Client: The target is an acyl-ACP thioesterase from Spirochaetales: MICFKQWHEDTFFYRETKLNFCQCDELHQLNLSELLLVTADSAIEDYHQRGFTYEYLNDHGVAILVSRVSFKIHSMPKSNDIITIKTWEEAPVGLQLARRYEITGVSGQSLVSGYSTWLVVNPELRRIMKPSQFTLRDEPTLKTEFCGLDCTKIAVPEDMQLLDERTIRYTDIDANGHMNNARYGAYIIDCLPAEYQQKTLTDFRINYSHEARKGDTLRLFGKAEESAHKLIVVGKTDGGTCFESELYFA

The starting minibinder is: MTIEEKITKSIEDILDELDDGEGDKDEVVKDASSRLMELSLQYLNYMEDDEEVLKLLEELIDKLEEIAQ

Co-folded model of the target and the binder:
Amino acid sequence: MICFKQWHEDTFFYRETKLNFCQCDELHQLNLSELLLVTADSAIEDYHQRGFTYEYLNDHGVAILVSRVSFKIHSMPKSNDIITIKTWEEAPVGLQLARRYEITGVSGQSLVSGYSTWLVVNPELRRIMKPSQFTLRDEPTLKTEFCGLDCTKIAVPEDMQLLDERTIRYTDIDANGHMNNARYGAYIIDCLPAEYQQKTLTDFRINYSHEARKGDTLRLFGKAEESAHKLIVVGKTDGGTCFESELYFA
Amino acid sequence: MTIEEKITKSIEDILDELDDGEGDKDEVVKDASSRLMELSLQYLNYMEDDEEVLKLLEELIDKLEEIAQ
């Protein structure tokens, strides 16, 4: 992400950027895929600025994989907005590292509040690690209240409708050789019924699982609970479930 | 058996297999590590509020770390 400036204050990492029209949809709002991308990129850059590059972590037997994301969208950022993305780590939860996000506008107003969880793995052994075994940095102890949906398991109904099928193609694969998880945000929005694409998204959460690979067919299943203004979207390949997501609309 | 019971039994079975100490050490650790990764994801998907199963997963993680040294 190109930004005007970025800096740390204690354990908090900040980035100031301007949103371009190509990051936004036809309603001039930031794409969900871009919201996923800029928050994940900011988490990675926080680590890079502290010396925890992919190479450094791998040399020390560590990889850190995003597992879950939750957004409370107070007001979706729009094209040409200047925003500040604030992110920091919090105390781990069970087997997962925890991270918070706050996106604010130029007046300091909160636009998006975010929360994500990450798994620590030994990439050579292909084995999960406990958060307490990630000792390259001091374990965070901060705990703050998050105003969005908890990053917990998502209840998936059994009678979902197949909404779409998408082939994973060249540009879906990132520099790690895997499906860029932020791309699922685009597939989710694209498979929604047209009336939902015009509604205001207020809450979103996604749990990632099996990795999709280039050439896979991703099947998108959905079910609406209209009385709750809620939609569940699940993406599956022949290899298994790639993500489960939950969307709420105003 | 429910998916939750299958997950719990699978963890217990791996712990038992590691205690038996049969077979090639490197292959036993490699197989158990792969199964642990998948079971941890299943735990998160189906049982993440179950503290007893979390303790079993942590025990398996610790045991594998000990054996691999």

Consultant: Every structure and binding outcome here is a computer prediction, not a measurement.

Client: The binder's Leu36, in helix 2, rests against target Arg127 and Ile128. Is binding preserved with Leu36Met?

Consultant: No, predicted binding is reduced. Methionine keeps Ile128 but loses Arg127, perhaps because its flexible chain fits less snugly than branched leucine. Leu36 stays.

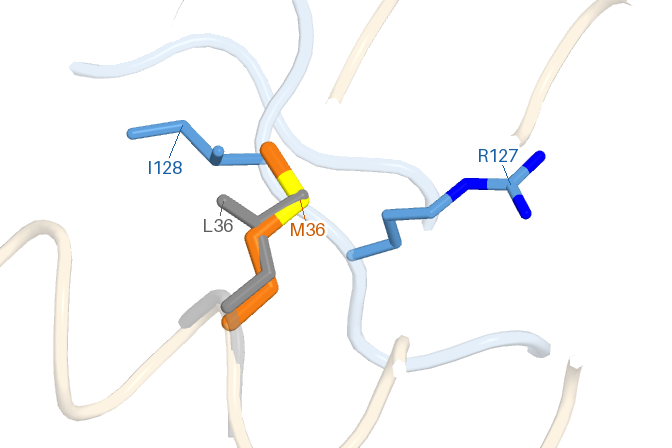
Leu36Met beside target Arg127 and Ile128, with the old side chain gray, the new one orange and target residues blue. These views use one predicted model apiece and draw its polar contacts as dashes; a bond that most other predictions lack is treated as absent in the text.

Client: Next come Met47Leu, at a loop position with no lasting target contact, and Glu58Asp, where helix 3 touches target Lys130. Is the pair better, worse or the same as the running best?

Consultant: Much worse, by prediction, with no reliable placement on the target. The shorter aspartate may fall short of Lys130, but either mutation could be responsible.

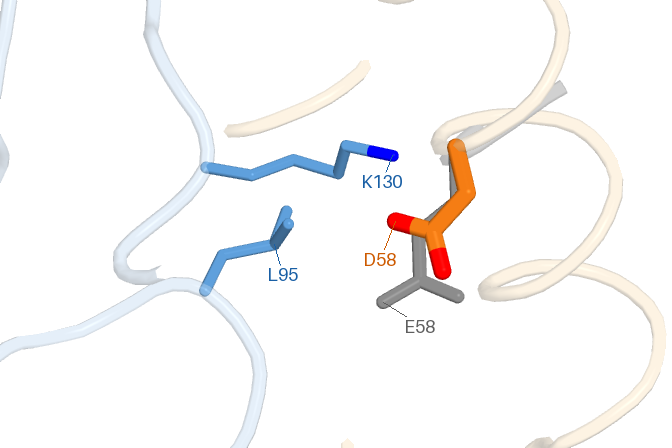
Glu58Asp with target Leu95 and Lys130.

Client: The binder's loop residue Glu48 salt-bridges target Arg68, touches Thr152 and hydrogen-bonds to the Lys153 backbone. Its Ile61, in helix 3, lies against target Ile128 and Lys130. Would Glu48Trp with Ile61Tyr bind less well?

Consultant: Yes, less well in the model, and its position is uncertain. Tryptophan cannot form that salt bridge, and tyrosine may crowd its neighbors. Neither is kept.

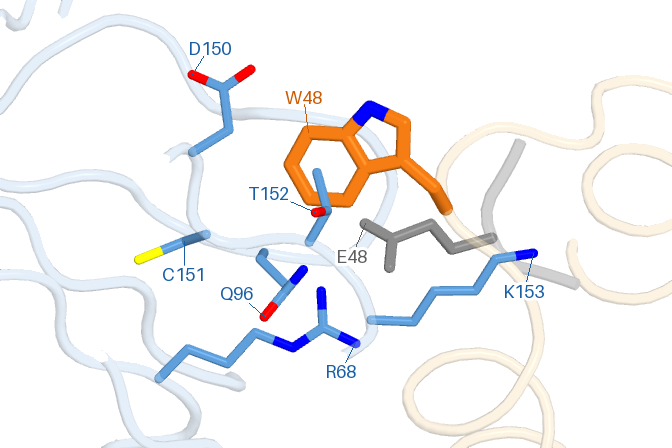
Glu48Trp, overlaid on the earlier pose, near target Arg68, Thr152 and Lys153.

Client: Asp62, on binder helix 3, forms a salt bridge with target Lys130. Does Asp62Trp improve binding?

Consultant: No, predicted binding drops sharply, and no convincing arrangement emerges. As a lone mutation, it suggests that the charge pairing matters, though tryptophan's bulk could also hurt.

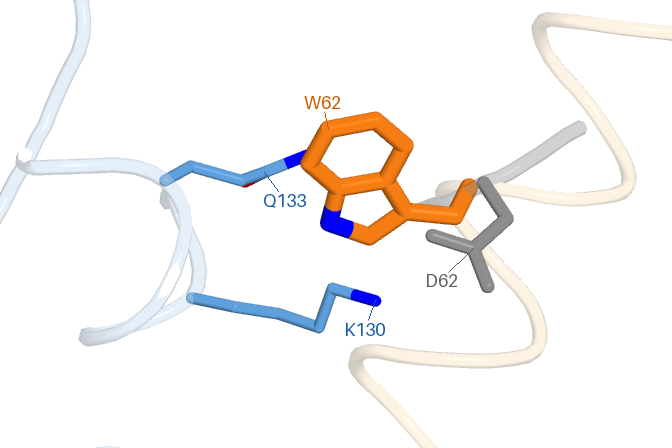
Asp62Trp, overlaid on the earlier pose, with target Lys130 and Gln133.

Client: In binder helix 3, Leu57 grazes target Leu95 and Ala68 grazes target Arg127. Is Leu57Asp with Ala68Gly affinity-enhancing, affinity-reducing or neutral?

Consultant: Strongly affinity-reducing, as computed, without a dependable binding position. A charge suits nonpolar surroundings poorly and glycine tends to weaken helices, so the binder's own fold may suffer.

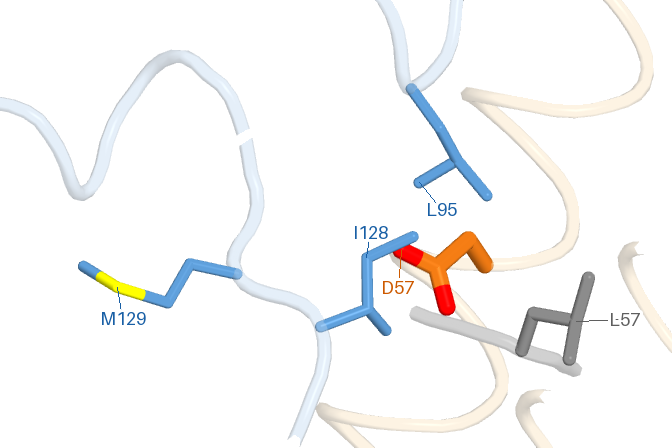
Leu57Asp, overlaid on the earlier pose, near target Leu95, Ile128 and Met129.

Client: Could Leu57Phe with Asp62Asn, at those same contacts with target Leu95 and Lys130, cost the binder some grip?

Consultant: Yes, the predicted grip loosens greatly, and the model cannot settle on a placement. Asparagine keeps aspartate's size without its charge, which fits a need for the salt bridge, but phenylalanine may contribute. The starting design remains the running best.

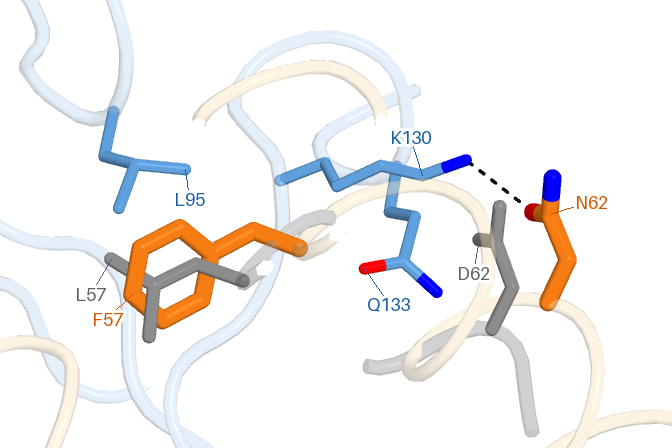
Asp62Asn and Leu57Phe with target Leu95, Lys130 and Gln133.

Client: Asn45, on binder helix 2, only brushes target Arg68, Lys153, Ser209 and Glu244, while the binder's Glu48 bridges to Arg68. Is binding preserved with Asn45Arg and Glu48Asp?

Consultant: Preserved and greatly improved, by prediction. Arg45 hydrogen-bonds to target Thr241 and forms a salt bridge with Glu244. Asp48 retains the Arg68 bridge and the Lys153 backbone bond, and nestles against both residues and Thr152. Adding a charge pair while keeping the old one probably helps, though the two mutations' shares are unknown. This becomes the running best.

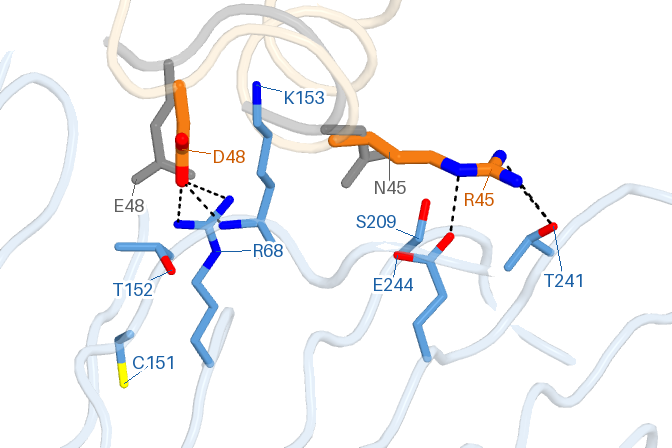
Glu48Asp and Asn45Arg with target Arg68, Thr152, Lys153, Thr241 and Glu244.

Client: Leu41, in binder helix 2, makes only glancing contact with target Leu119. Is Leu41Arg better, worse or the same?

Consultant: About the same in the model. Arginine reaches target His210 but finds no salt bridge, seemingly trading one minor contact for another. It is not carried forward.

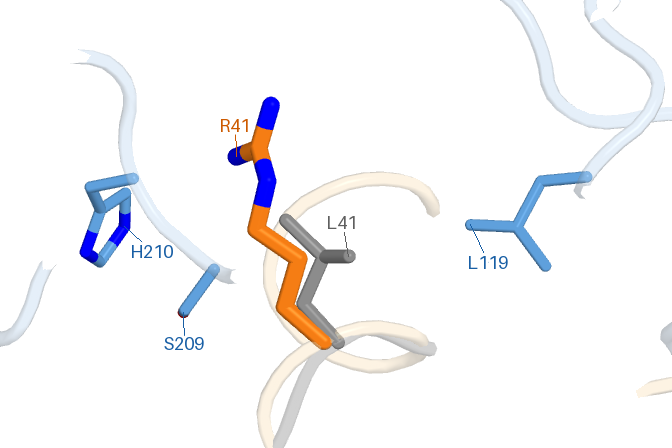
Leu41Arg with target Leu119, Ser209 and His210.

Client: The binder's Arg45 engages target Thr241 and Glu244, and its Asp62 pairs with Lys130. Would Arg45Glu with Asp62Phe bind less well?

Consultant: Yes, far less well, by prediction, with no trustworthy pose. Both salt bridges become impossible, and Glu45 may repel target Glu244.

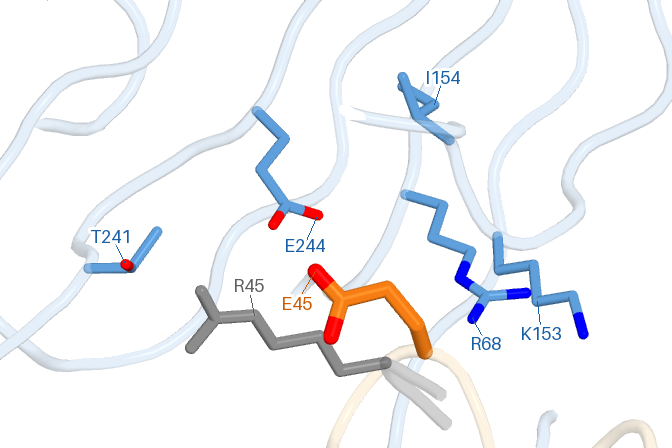
Arg45Glu, overlaid on the earlier pose, near target Arg68, Thr241 and Glu244.

Client: Do Leu57Gln and Asp62Gly, replacing the light touch on target Leu95 and the bridge to Lys130, improve binding?

Consultant: No, computed binding is much weaker and the placement unresolved. Every Asp62 replacement so far removes the charge and fares badly. Leu57 replacements also fare badly, but always alongside another mutation, so its role is less certain.

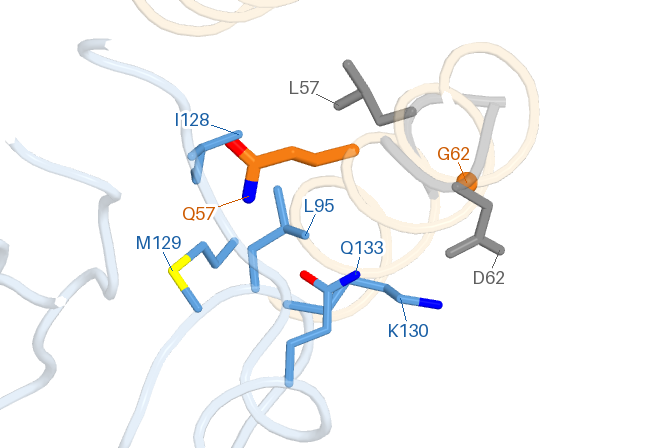
Leu57Gln and Asp62Gly, overlaid on the earlier pose, near target Leu95, Ile128 and Lys130.

Client: On binder helix 2, Met37 lies against target Val121 and Ile128, and Leu41 skims Leu119. How would you classify Met37Phe with Leu41Ile?

Consultant: Affinity-enhancing, as predicted. Phe37 contacts target Leu65, Val121 and Arg126, and Ile41 meets Ser209. The binder gives up Ser33's hydrogen bond and Leu36's contact with target Arg127, plus Asp48's packing against Arg68. The ring may cover this largely nonpolar patch well enough to compensate, though isoleucine could contribute. The pair joins the running best.

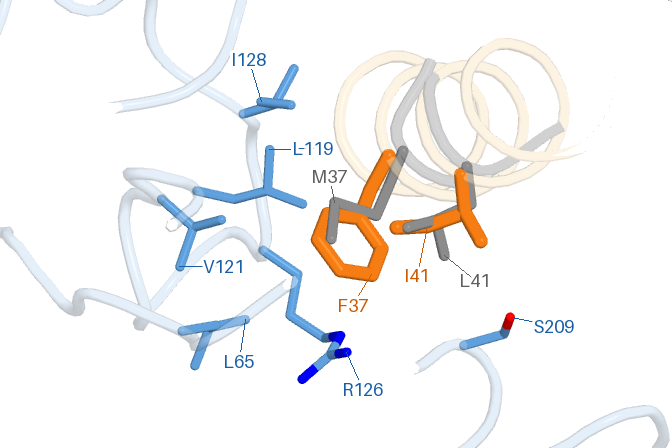
Met37Phe and Leu41Ile with target Leu65, Val121, Arg126 and Ser209.

Client: Leu54, in binder helix 3, sits against target Leu95. Could Leu54Pro cost some grip?

Consultant: Yes, the modelled grip loosens greatly. Proline makes no lasting target contact, and the binder shifts: its Phe37 leaves target Leu65 for Pro123 and Arg127, and its Leu36 loses Ile128. Proline probably distorts the helix as well as removing a hydrophobic contact.

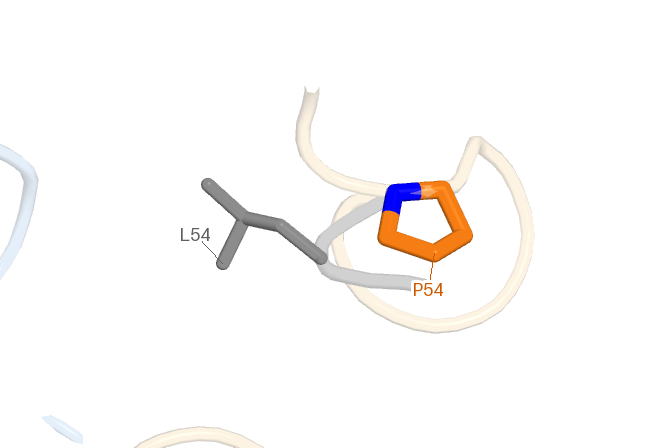
Leu54Pro, with the old binder overlaid on the new pose and no target residue close enough to draw.

Client: The binder's Ile41 touches target Ser209. Its Leu44, also in helix 2, packs against target Gln96 and Leu119 and makes a backbone hydrogen bond with Arg68. Is binding preserved with Ile41Ala and Leu44Met?

Consultant: No, predicted binding is reduced. Met44 keeps leucine's contacts, but Ala41 no longer reaches the target. Binder Phe37 loses target Leu65, although Ser33 regains its bond to Arg127. Position 41 may need more bulk than alanine offers, but methionine's effect cannot be separated.

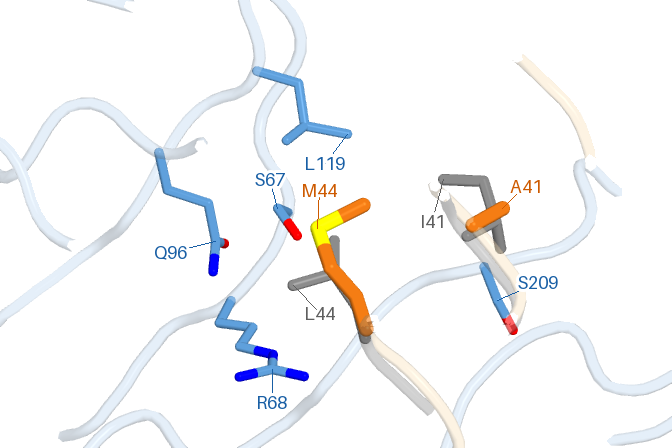
Leu44Met and Ile41Ala with target Arg68, Gln96, Leu119 and Ser209.

Client: Is Ile61Phe, where the binder meets target Ile128 and Lys130, better, worse or the same?

Consultant: Far worse in the model, with no credible docking position. Together with the earlier tyrosine variant, this suggests too little room for an aromatic ring.

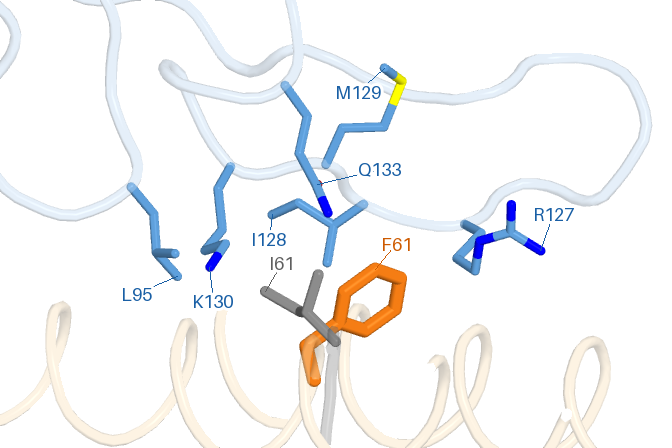
Ile61Phe, overlaid on the earlier pose, among target Leu95, Ile128 and Lys130.

Client: Ser40, on binder helix 2, touches target Ile128. Would Ser40Thr bind less well?

Consultant: No, it is expected to bind better. Thr40 still touches Ile128, and new packing appears between binder Phe37 and target Ile128, binder Leu44 and target Arg68, and binder Leu57 and target Leu95. The extra methyl group may fill a small gap and settle both helices. This becomes the running best.

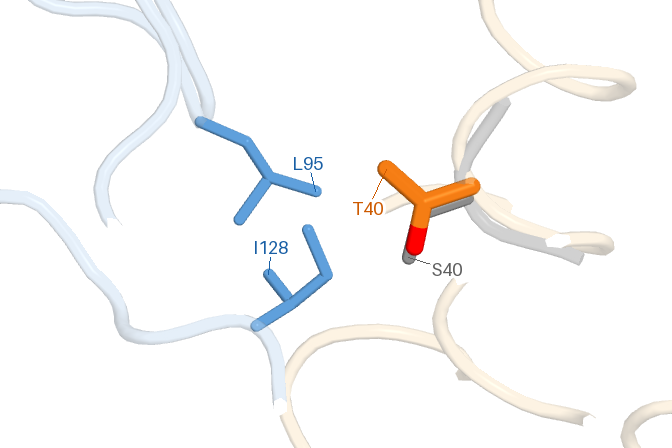
Ser40Thr with target Leu95 and Ile128.

Client: Ser34, in binder helix 2, has no persistent target contact. Does Ser34Glu improve binding?

Consultant: No, predicted binding stays about the same. Glutamate finds no steady partner either, which probably explains the indifference. Ser34 stays.

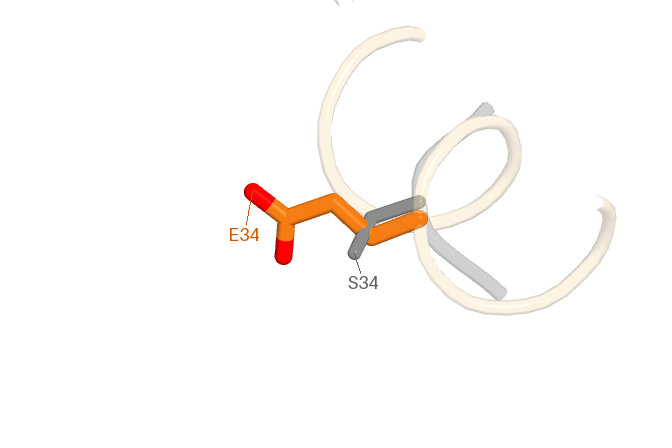
Ser34Glu, with no target residue close enough to draw.

Client: Which design is best overall?

Consultant: The one carrying Met37Phe, Ser40Thr, Leu41Ile, Asn45Arg and Glu48Asp. It has a confidently modelled interface and is predicted to bind far better than the start.

Its sequence is: MTIEEKITKSIEDILDELDDGEGDKDEVVKDASSRLFELTIQYLRYMDDDEEVLKLLEELIDKLEEIAQ

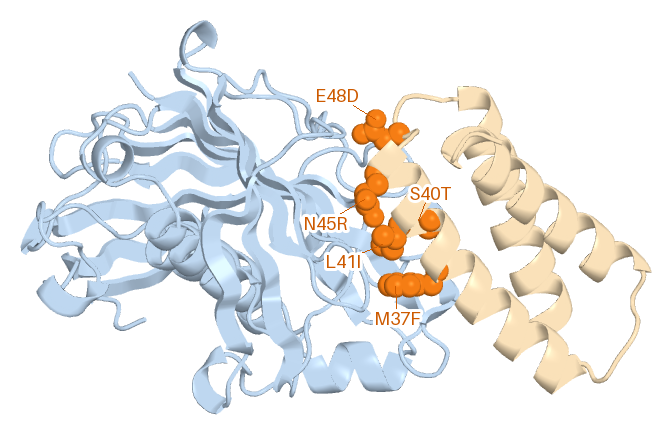
The final complex, with the target pale blue, the binder pale orange and the mutated side chains as orange spheres.

Client: What does this target want from a binder?

Consultant: The predictions favor closely fitted packing supported by complementary charges. Around target Ile128, they favor binder Leu36, a small branched Thr40, an aliphatic Ile61, and Phe37, which extends to Leu65 and Val121. Binder Leu54 and Leu57 cover target Leu95, Leu44 covers Gln96 and Leu119, and Ile41 reaches Ser209.

The favored charges are positive at binder position 45, facing target Glu244, and negative at 48 and 62, facing Arg68 and Lys130. Positions 37, 41, 45 and 48 improve only in pairs, so their individual contributions remain uncertain.

Binder position 34 tolerates glutamate, and 41 tolerates arginine. The predictions argue against methionine at 36, proline at 54, aromatic rings at 61 and losing the charge at 62. More tentatively, they discourage alanine at 41, an acid at 45, tryptophan at 48, shortening Glu58 and replacing Leu57.